# Substitutions in a minibinder against a colicin D immunity protein domain

The target is a colicin D immunity protein domain-containing protein from Pseudomonadota, possibly a single domain of it: MKRFPAIESVLKTIFNAEDGLSEDVAIRLYQRTAKSSYSNLKAELEEAFASDAVCWRDMLLTEEYEVFDADSEQEAKAYARKILWDPLFLRAPEQ

The starting design is a 76-residue minibinder with three helices: RRRYARSNSIPDIMLRELIQEVAYHLNNGAITPAILAEFRARKARLAAEAKDTEESRQLINRASLLLDLAEELLNQ

Computed backbone of the complex, before any changes:
């Protein structure tokens, strides 16, 4: 069972490094397309960033896609916040 | 470690190449109406040739998302 299906969909389809989009362009695409899942996505992000059980390194680099191969969990979480939270909500989810 | 592409059909290979070409033009702000029309025609032809697999459907959807963004940027 996928715990965060909206987050994983965004990572797989928009932020997948295989496509070659620059970070700026990927963020623009994300901002444009997030509307259809906005409330679901926000709830998932709030839960995922608050959870101590989430491994952001694993969420960003899976057998299905690669977004960012971070050197540490701290780096992975910071990158996820930059690309998933900051572009839509302007404020950190208090962490 | 990177996951290898599962499908090596000719249309899927060419869809991946189209996606990268569209991404290049998006990254450089180089989209014009003529180029967008050419990309959409290429996507349509490749979609008609592709097998009905999950991989092919995902590639077609990703290409469509990028081309829709390109069209939006043109209209600004």
């Amino acid at each position: 069972m996928k715990r965060f299906p909206a987050i994983e969909s965004v990572l797989k389809t928009i932020f997948n490094a295989e496509d070659g989009l620059s970070e700026d362009v990927a963020i623009r695409l994300y901002q444009r397309t997030a509307k259809s899942s906005y409330s679901n996505l926000k709830a998932e992000l709030e839960e995922a960033f608050a959870s101590d059980a989430v491994c952001w390194r694993d969420m960003l680099l899976t057998e299905e896609y690669e977004v960012f191969d971070a050197d540490s969990e701290q780096e992975a979480k910071a990158y996820a916040r930059k690309i998933l939270w900051d572009p839509l909500f302007l404020r950190a989810p208090e962490q | 470690r990177r996951r290898y592409a599962r499908s090596n059909s000719i249309p899927d290979i060419m869809l991946r190449e189209l996606i990268q070409e569209v991404a290049y033009h998006l990254n450089n702000g180089a989209i014009t109406p003529a180029i967008l029309a050419e990309f959409r025609a290429r996507k349509a032809r490749l979609a008609a040739e592709a097998k009905d697999t999950e991989e092919s459907r995902q590639l077609i959807n990703r290409a469509s998302l990028l081309l829709d963004l390109a069209e939006e940027l043109l209209n600004q």

The binder's first and third helices meet a site that includes the target's acidic Glu18 and Asp19, its Gly20–Leu21–Ser22 loop, and its helical Val25, Leu29 and Arg32. All structures and outcomes here are computed, with no binding measurement behind them.

Each trial ranks a variant against the incumbent, the best design so far. Substitutions are dropped unless said to carry forward. Residues belong to the binder unless marked as the target's.

## Trial 1: Asparagine in place of Ile19, tyrosine in place of Ala23, tryptophan in place of Asp68 and Leu73

Q: Ile19 rests against target Asp19, and Ala23 against target Leu21. Asp68 and Leu73 graze target Arg32 and Arg28, respectively. How do these substitutions fare?

A: They are predicted to be very harmful. No reliable binding position emerges. Tyrosine may crowd the target's loop, but its effect cannot be separated from the others.

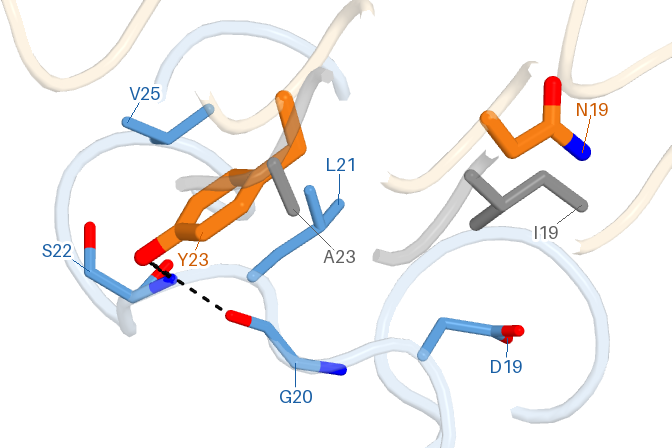
Tyrosine in place of Ala23 and asparagine in place of Ile19, with old side chains gray, new ones orange, and target residues, including Asp19 and Leu21, blue. These views use one predicted model apiece and draw its polar contacts as dashes; some don't hold up in repeat predictions, and the text doesn't count them.

## Trial 2: Arginine in place of Gln20, alanine in place of Arg42, aspartate in place of Glu72, isoleucine in place of Leu73

Q: Gln20 hydrogen-bonds to the backbone of target Glu18, while Arg42, on the second helix, has no lasting target contact. Glu72 forms a salt bridge with target Arg32, and Leu73 brushes target Arg28. What follows?

A: The predicted effect is positive, and all four carry forward. Arg20 only skims target Glu18 and Asp19, Asp72 keeps the salt bridge, and Ile73 settles against target Arg28. That closer packing may outweigh the lost hydrogen bond, though no substitution is tested alone.

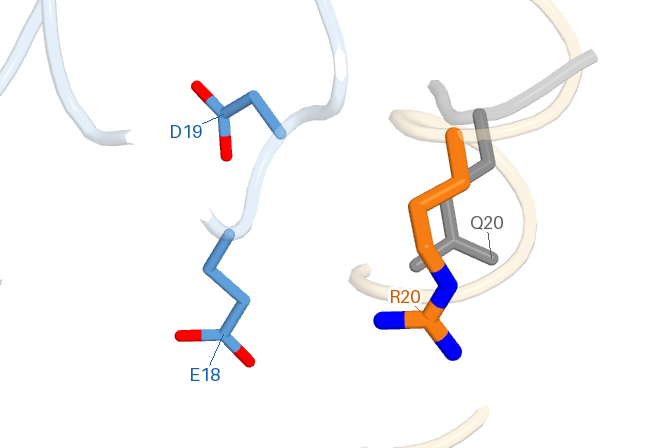
Arginine in place of Gln20, beside target Glu18 and Asp19.

## Trial 3: Isoleucine in place of Arg1, phenylalanine in place of Leu26, leucine in place of Gln58, glutamine in place of Arg62

Q: Arg1 touches target Leu61 near the target's like-charged Arg57. Leu26 meets target Val25, Gln58 grazes target Lys12, and Arg62 pairs with target Asp19. Do the substitutions help?

A: This variant is far less likely to bind, by the model, and has no dependable placement. Lost charge at position 62 and added bulk at 26 are both plausible causes.

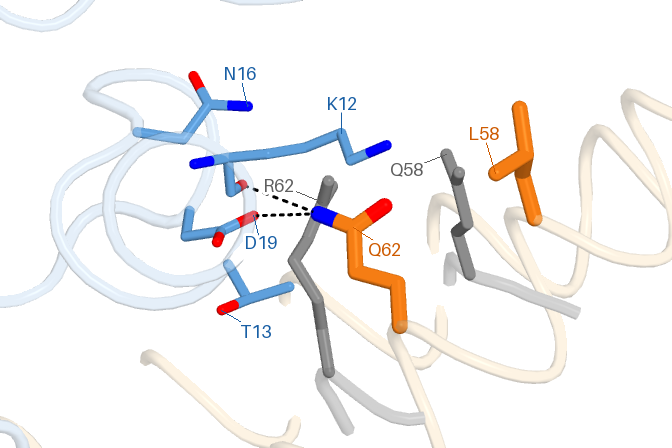
Glutamine in place of Arg62 and leucine in place of Gln58, near target Lys12 and Asp19.

## Trial 4: Alanine in place of Arg62

Q: From the third helix, Arg62 lies against target Thr13 and Asp19, forming a salt bridge with the latter. What does alanine do?

A: It is computed to be strongly unfavorable, leaving the complex uncertain. A methyl group offers neither reach nor charge, which suggests that arginine anchors the binder at this acidic patch.

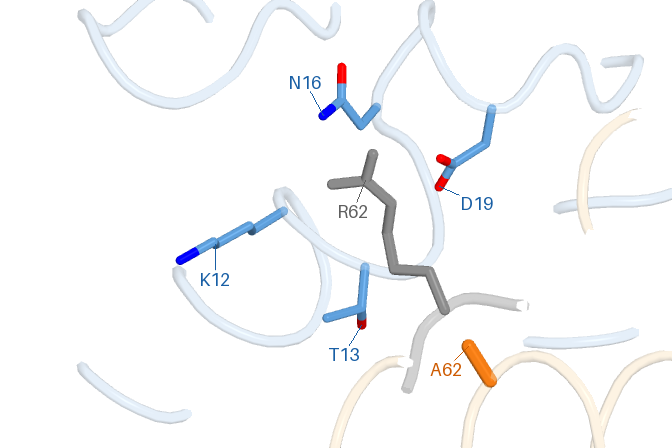
Alanine in place of Arg62, near target Thr13 and Asp19.

## Trial 5: Tyrosine in place of Leu26

Q: Leu26, on the first helix, makes hydrophobic contact with target Val25. How does an aromatic ring compare?

A: The predicted effect is sharply negative. No convincing bound arrangement appears, perhaps because the rigid ring and polar hydroxyl fit poorly in a space suited to leucine.

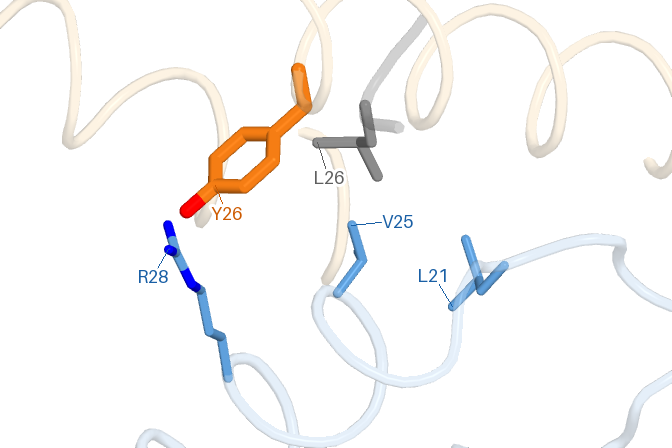
Tyrosine in place of Leu26, with target Leu21, Val25 and Arg28.

## Trial 6: Lysine in place of Tyr4

Q: Tyr4, in the opening loop, hydrogen-bonds to target Glu18 and lies along target Glu63, Glu64 and Tyr65. What does lysine change?

A: It is predicted to be harmless but no improvement, so the incumbent stays. Lys4 makes a backbone hydrogen bond with target Glu63 and a salt bridge with target Glu64, which may offset the lost contacts.

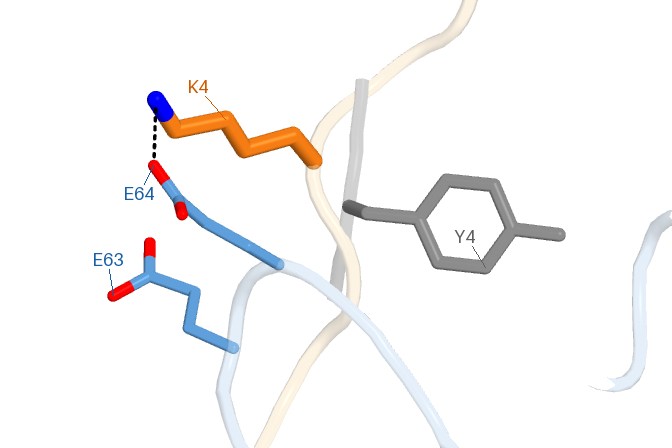
Lysine in place of Tyr4 near target Glu63 and Glu64, with the old binder overlaid on the new pose.

## Trial 7: Phenylalanine in place of Leu65

Q: Leu65, on the third helix, only just reaches target Thr13 and Leu29. How does a larger side chain fare?

A: The model makes this variant less likely to bind. Phe65 packs against target Leu29, and Arg3 gains a salt bridge with target Glu18. These gains do not explain the decline.

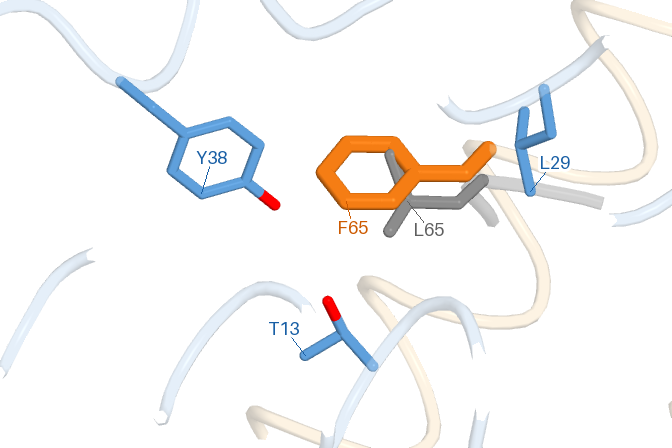
Phenylalanine in place of Leu65, with target Thr13, Leu29 and Tyr38.

## Trial 8: Methionine in place of Leu69

Q: Leu69, a turn further along, sits against target Leu29 and Arg32. What is methionine's effect?

A: It is computed to be unfavorable. Met69 keeps both contacts and adds target Val25, so the contacts offer no explanation. Ordering a more flexible side chain may carry a cost.

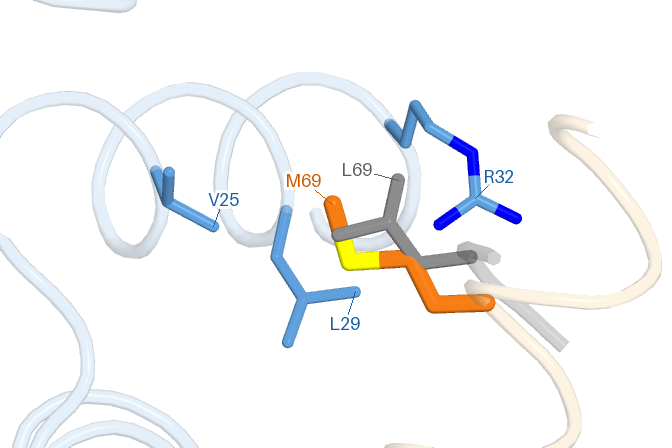
Methionine in place of Leu69, with target Val25, Leu29 and Arg32.

## Trial 9: Lysine in place of Arg1, phenylalanine in place of Arg2 and Leu26, tyrosine in place of Arg16

Q: Arg1 touches target Leu61, Arg2 has no regular partner, Arg16 brushes target Glu18, and Leu26 meets target Val25. What happens?

A: The combination is predicted to be very harmful, with no trustworthy placement. The ring at position 26 is a suspect, given tyrosine's result there, but the other substitutions may contribute.

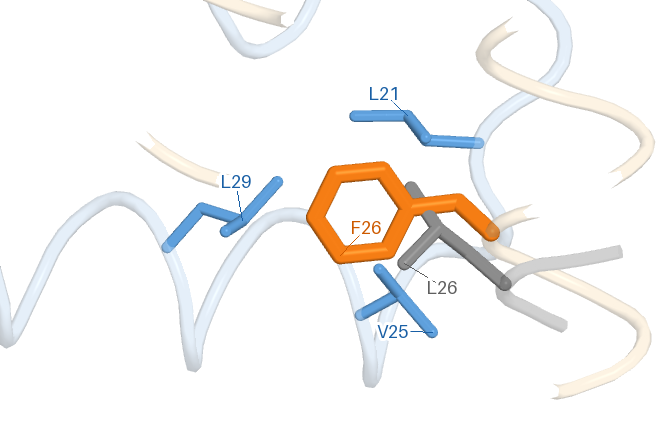
Phenylalanine in place of Leu26, with target Leu21, Val25 and Leu29.

## Trial 10: Tyrosine in place of Asn27

Q: Asn27, on the first helix, nestles against target Leu21 and hydrogen-bonds to the backbone of target Gly20 and Ser22, plus that serine's side chain. Can tyrosine serve here?

A: Binding becomes far less likely, by the model, and the binder finds no clear position. Asparagine's compact amide both donates and accepts hydrogen bonds, in a geometry that tyrosine probably cannot reproduce.

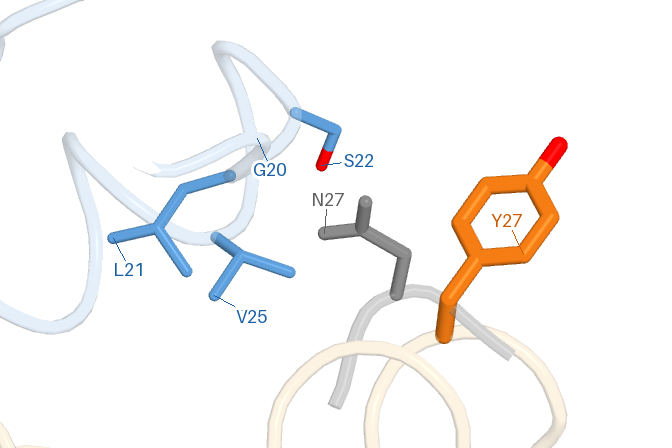
Tyrosine in place of Asn27, beside target Gly20, Leu21 and Ser22.

## Trial 11: Phenylalanine in place of Arg2, isoleucine in place of Asn27, serine in place of Leu69, threonine in place of Ile73

Q: Arg2 lacks a consistent contact, Asn27 bonds to the target's loop, Leu69 covers target Leu29 and Arg32, and Ile73 meets target Arg28. How does this set rank?

A: Its predicted effect is strongly negative, and no credible complex results. Isoleucine lacks the amide's hydrogen bonds, while serine and threonine offer less hydrophobic surface. Either loss could matter.

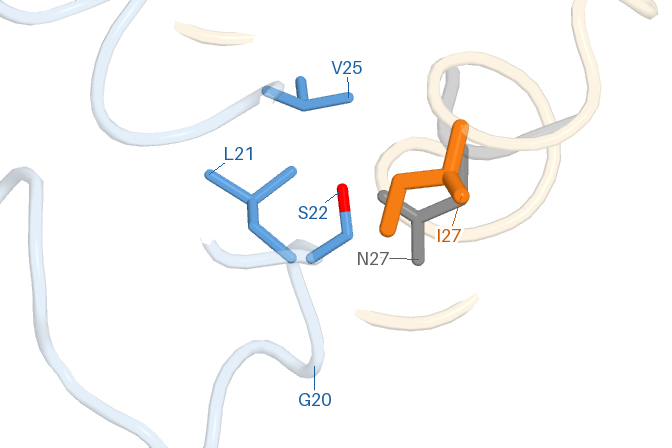
Isoleucine in place of Asn27 near target Gly20 and Ser22, with the variant overlaid on the earlier design's pose.

## Trial 12: Tyrosine in place of Ile19 and Ile73, isoleucine in place of Asn27, tryptophan in place of Leu69

Q: Ile19 contacts target Asp19, Asn27 the target's loop, Leu69 target Leu29 and Arg32, and Ile73 target Arg28. What do these substitutions bring?

A: They are computed to be highly unfavorable. The binder shifts: Ile27 moves to target Val25, Arg28 and Leu29, Trp69 reaches target Ser37 and Tyr38, and Tyr19 hydrogen-bonds to the backbone of target Thr13. Leu66 leaves target Leu21, and Asp72 loses its salt bridge. The new contacts apparently cannot replace the old ones.

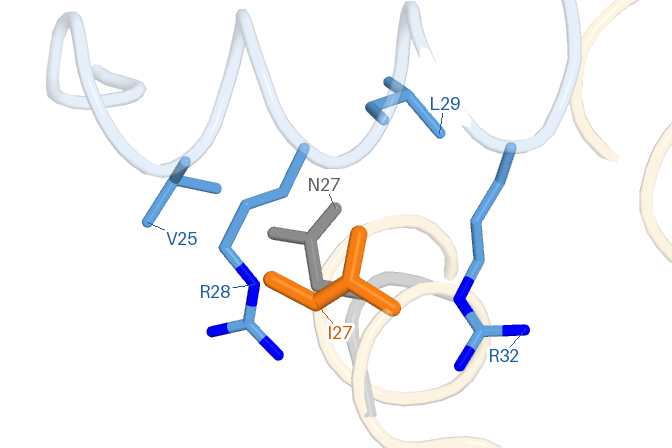
Isoleucine in place of Asn27 near target Val25, Arg28 and Leu29, with the old binder overlaid on the new pose.

## Trial 13: Arginine in place of Leu26 and Gln58, glutamine in place of Ile73, serine in place of Gln76

Q: Leu26 rests on target Val25, and Ile73 on target Arg28. Gln58 skims target Lys12, and Gln76 skims target Arg28 and Arg32. What is the outcome?

A: The set is predicted to be very harmful, leaving the binder's position unresolved. The arginines may be repelled by target Lys12 and Arg28, and hydrophobic packing may suffer, but no cause is isolated.

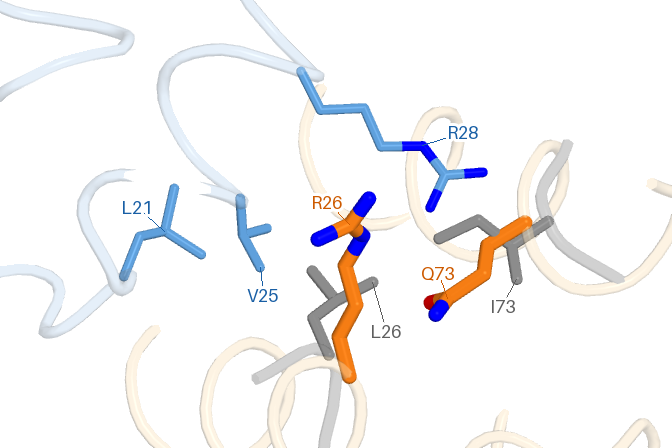
Arginine in place of Leu26 and glutamine in place of Ile73 near target Val25 and Arg28, overlaid on the earlier design's pose.

## Trial 14: Aspartate in place of Gln58

Q: Gln58, on the third helix, makes only glancing contact with target Lys12. Does aspartate make a difference?

A: The predicted effect is large and positive, and Asp58 carries forward. It only brushes target Lys12 and Thr13, while Leu65 now packs against target Leu29. These contacts hardly explain so large a gain, though attraction to the lysine's positive charge may contribute.

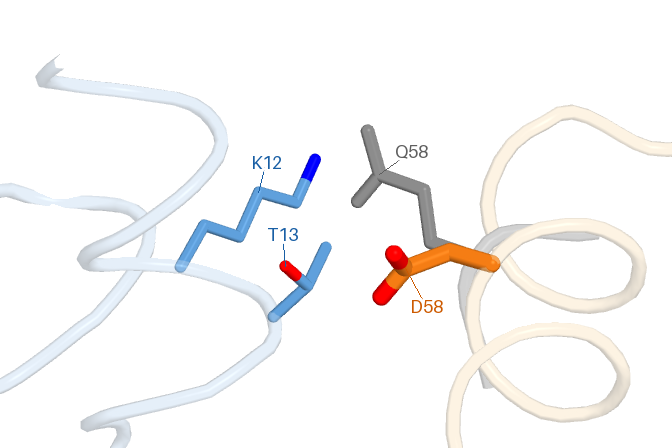
Aspartate in place of Gln58, near target Lys12 and Thr13.

## Trial 15: Lysine in place of Leu66

Q: Leu66, on the third helix, lies against target Leu21. How does a charged residue fare here?

A: It is predicted to be helpful and carries forward. Lys66 still touches target Leu21 and adds a salt bridge with target Asp19. Elsewhere, Ala23 gains contact with target Gly20, Leu26 with target Leu21, and Leu69 with target Arg32. Lysine's hydrocarbon stem probably stands in for leucine while its tip reaches the acid.

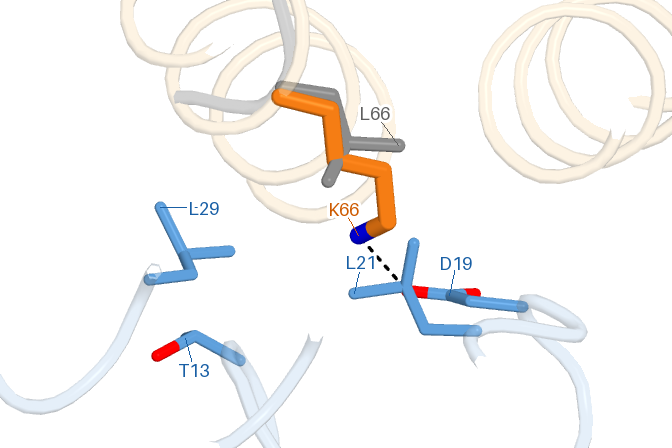
Lysine in place of Leu66, beside target Asp19 and Leu21.

## Trial 16: Aspartate in place of Arg3, glutamine in place of Arg16, threonine in place of Ile19, methionine in place of Ala23

Q: Arg3 grazes target Glu63, and Arg16 forms a salt bridge with target Glu18. Ile19 meets target Asp19, and Ala23 meets target Gly20 and Leu21. What results?

A: By the model, this variant is much less likely to bind, and it cannot be placed reliably. Less positive charge near the target's acids, reduced packing at 19 or crowding at 23 could each be responsible.

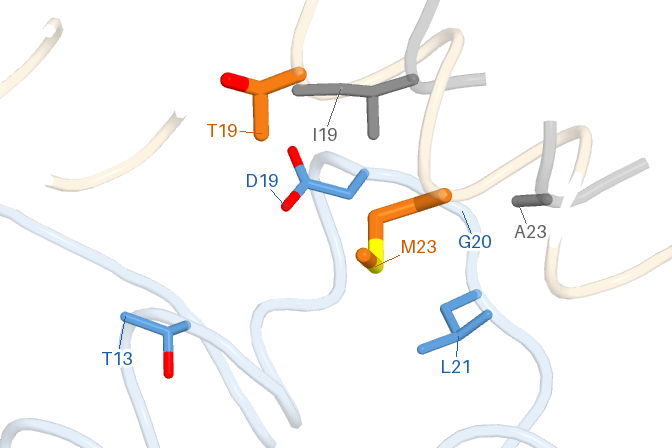
Methionine in place of Ala23 and threonine in place of Ile19, near target Asp19, Gly20 and Leu21.

## Trial 17: Lysine in place of Arg2

Q: Arg2, in the opening loop, now lightly touches target Leu61 and Thr62. What does lysine do?

A: It is computed to be about neutral, and the incumbent stays. Lys2 only grazes target Glu63, so keeping the charge at this peripheral position probably changes little.

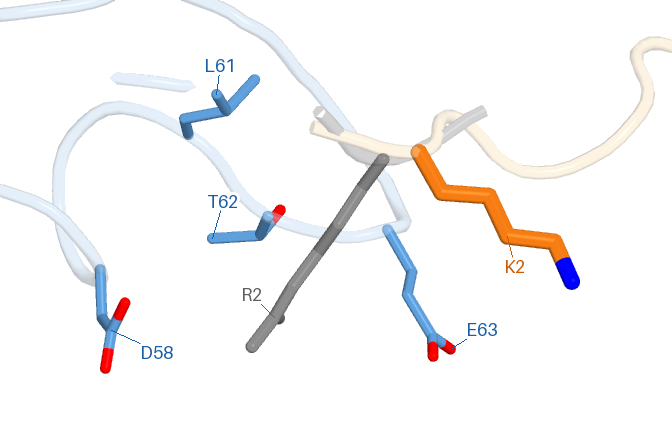
Lysine in place of Arg2, near target Leu61, Thr62 and Glu63.

## The final design and what the target wants

The best design comes from trial 15 and is far more likely to bind than the start, by the model. It carries Arg20, Ala42, Asp58, Lys66, Asp72 and Ile73: RRRYARSNSIPDIMLRELIREVAYHLNNGAITPAILAEFRAAKARLAAEAKDTEESRDLINRASLKLDLAEDILNQ

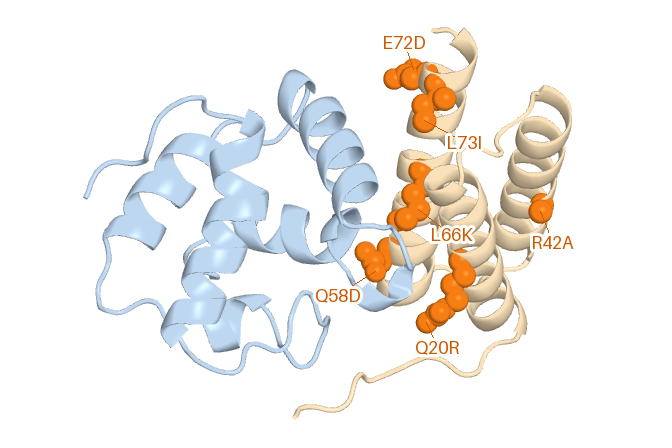
The final complex, with the target pale blue, the binder pale orange, and side chains that differ from the start as orange spheres.

The predictions favor positive side chains around target Glu18 and Asp19, notably Arg62 and Lys66, with Arg6 and Arg16 also forming salt bridges. Acidic residues suit the basic flanks: Asp58 near target Lys12, and Asp72 against target Arg32.

At the target's loop, the predictions favor Asn27's hydrogen-bonding amide. Aliphatic packing surrounds it, from Ile19, Ala23 and Leu26 on the first helix, and extends through Leu65, Leu69 and Ile73 on the third. The evidence at 19, 23, 72 and 73 comes only from combined substitutions. Loop positions 2 and 4 tolerate lysine.

The predictions argue against removing Arg62, placing aromatic rings at 26, 27 or 65, or using methionine at 69. On this target, they favor matched charges and a close fit over extra bulk.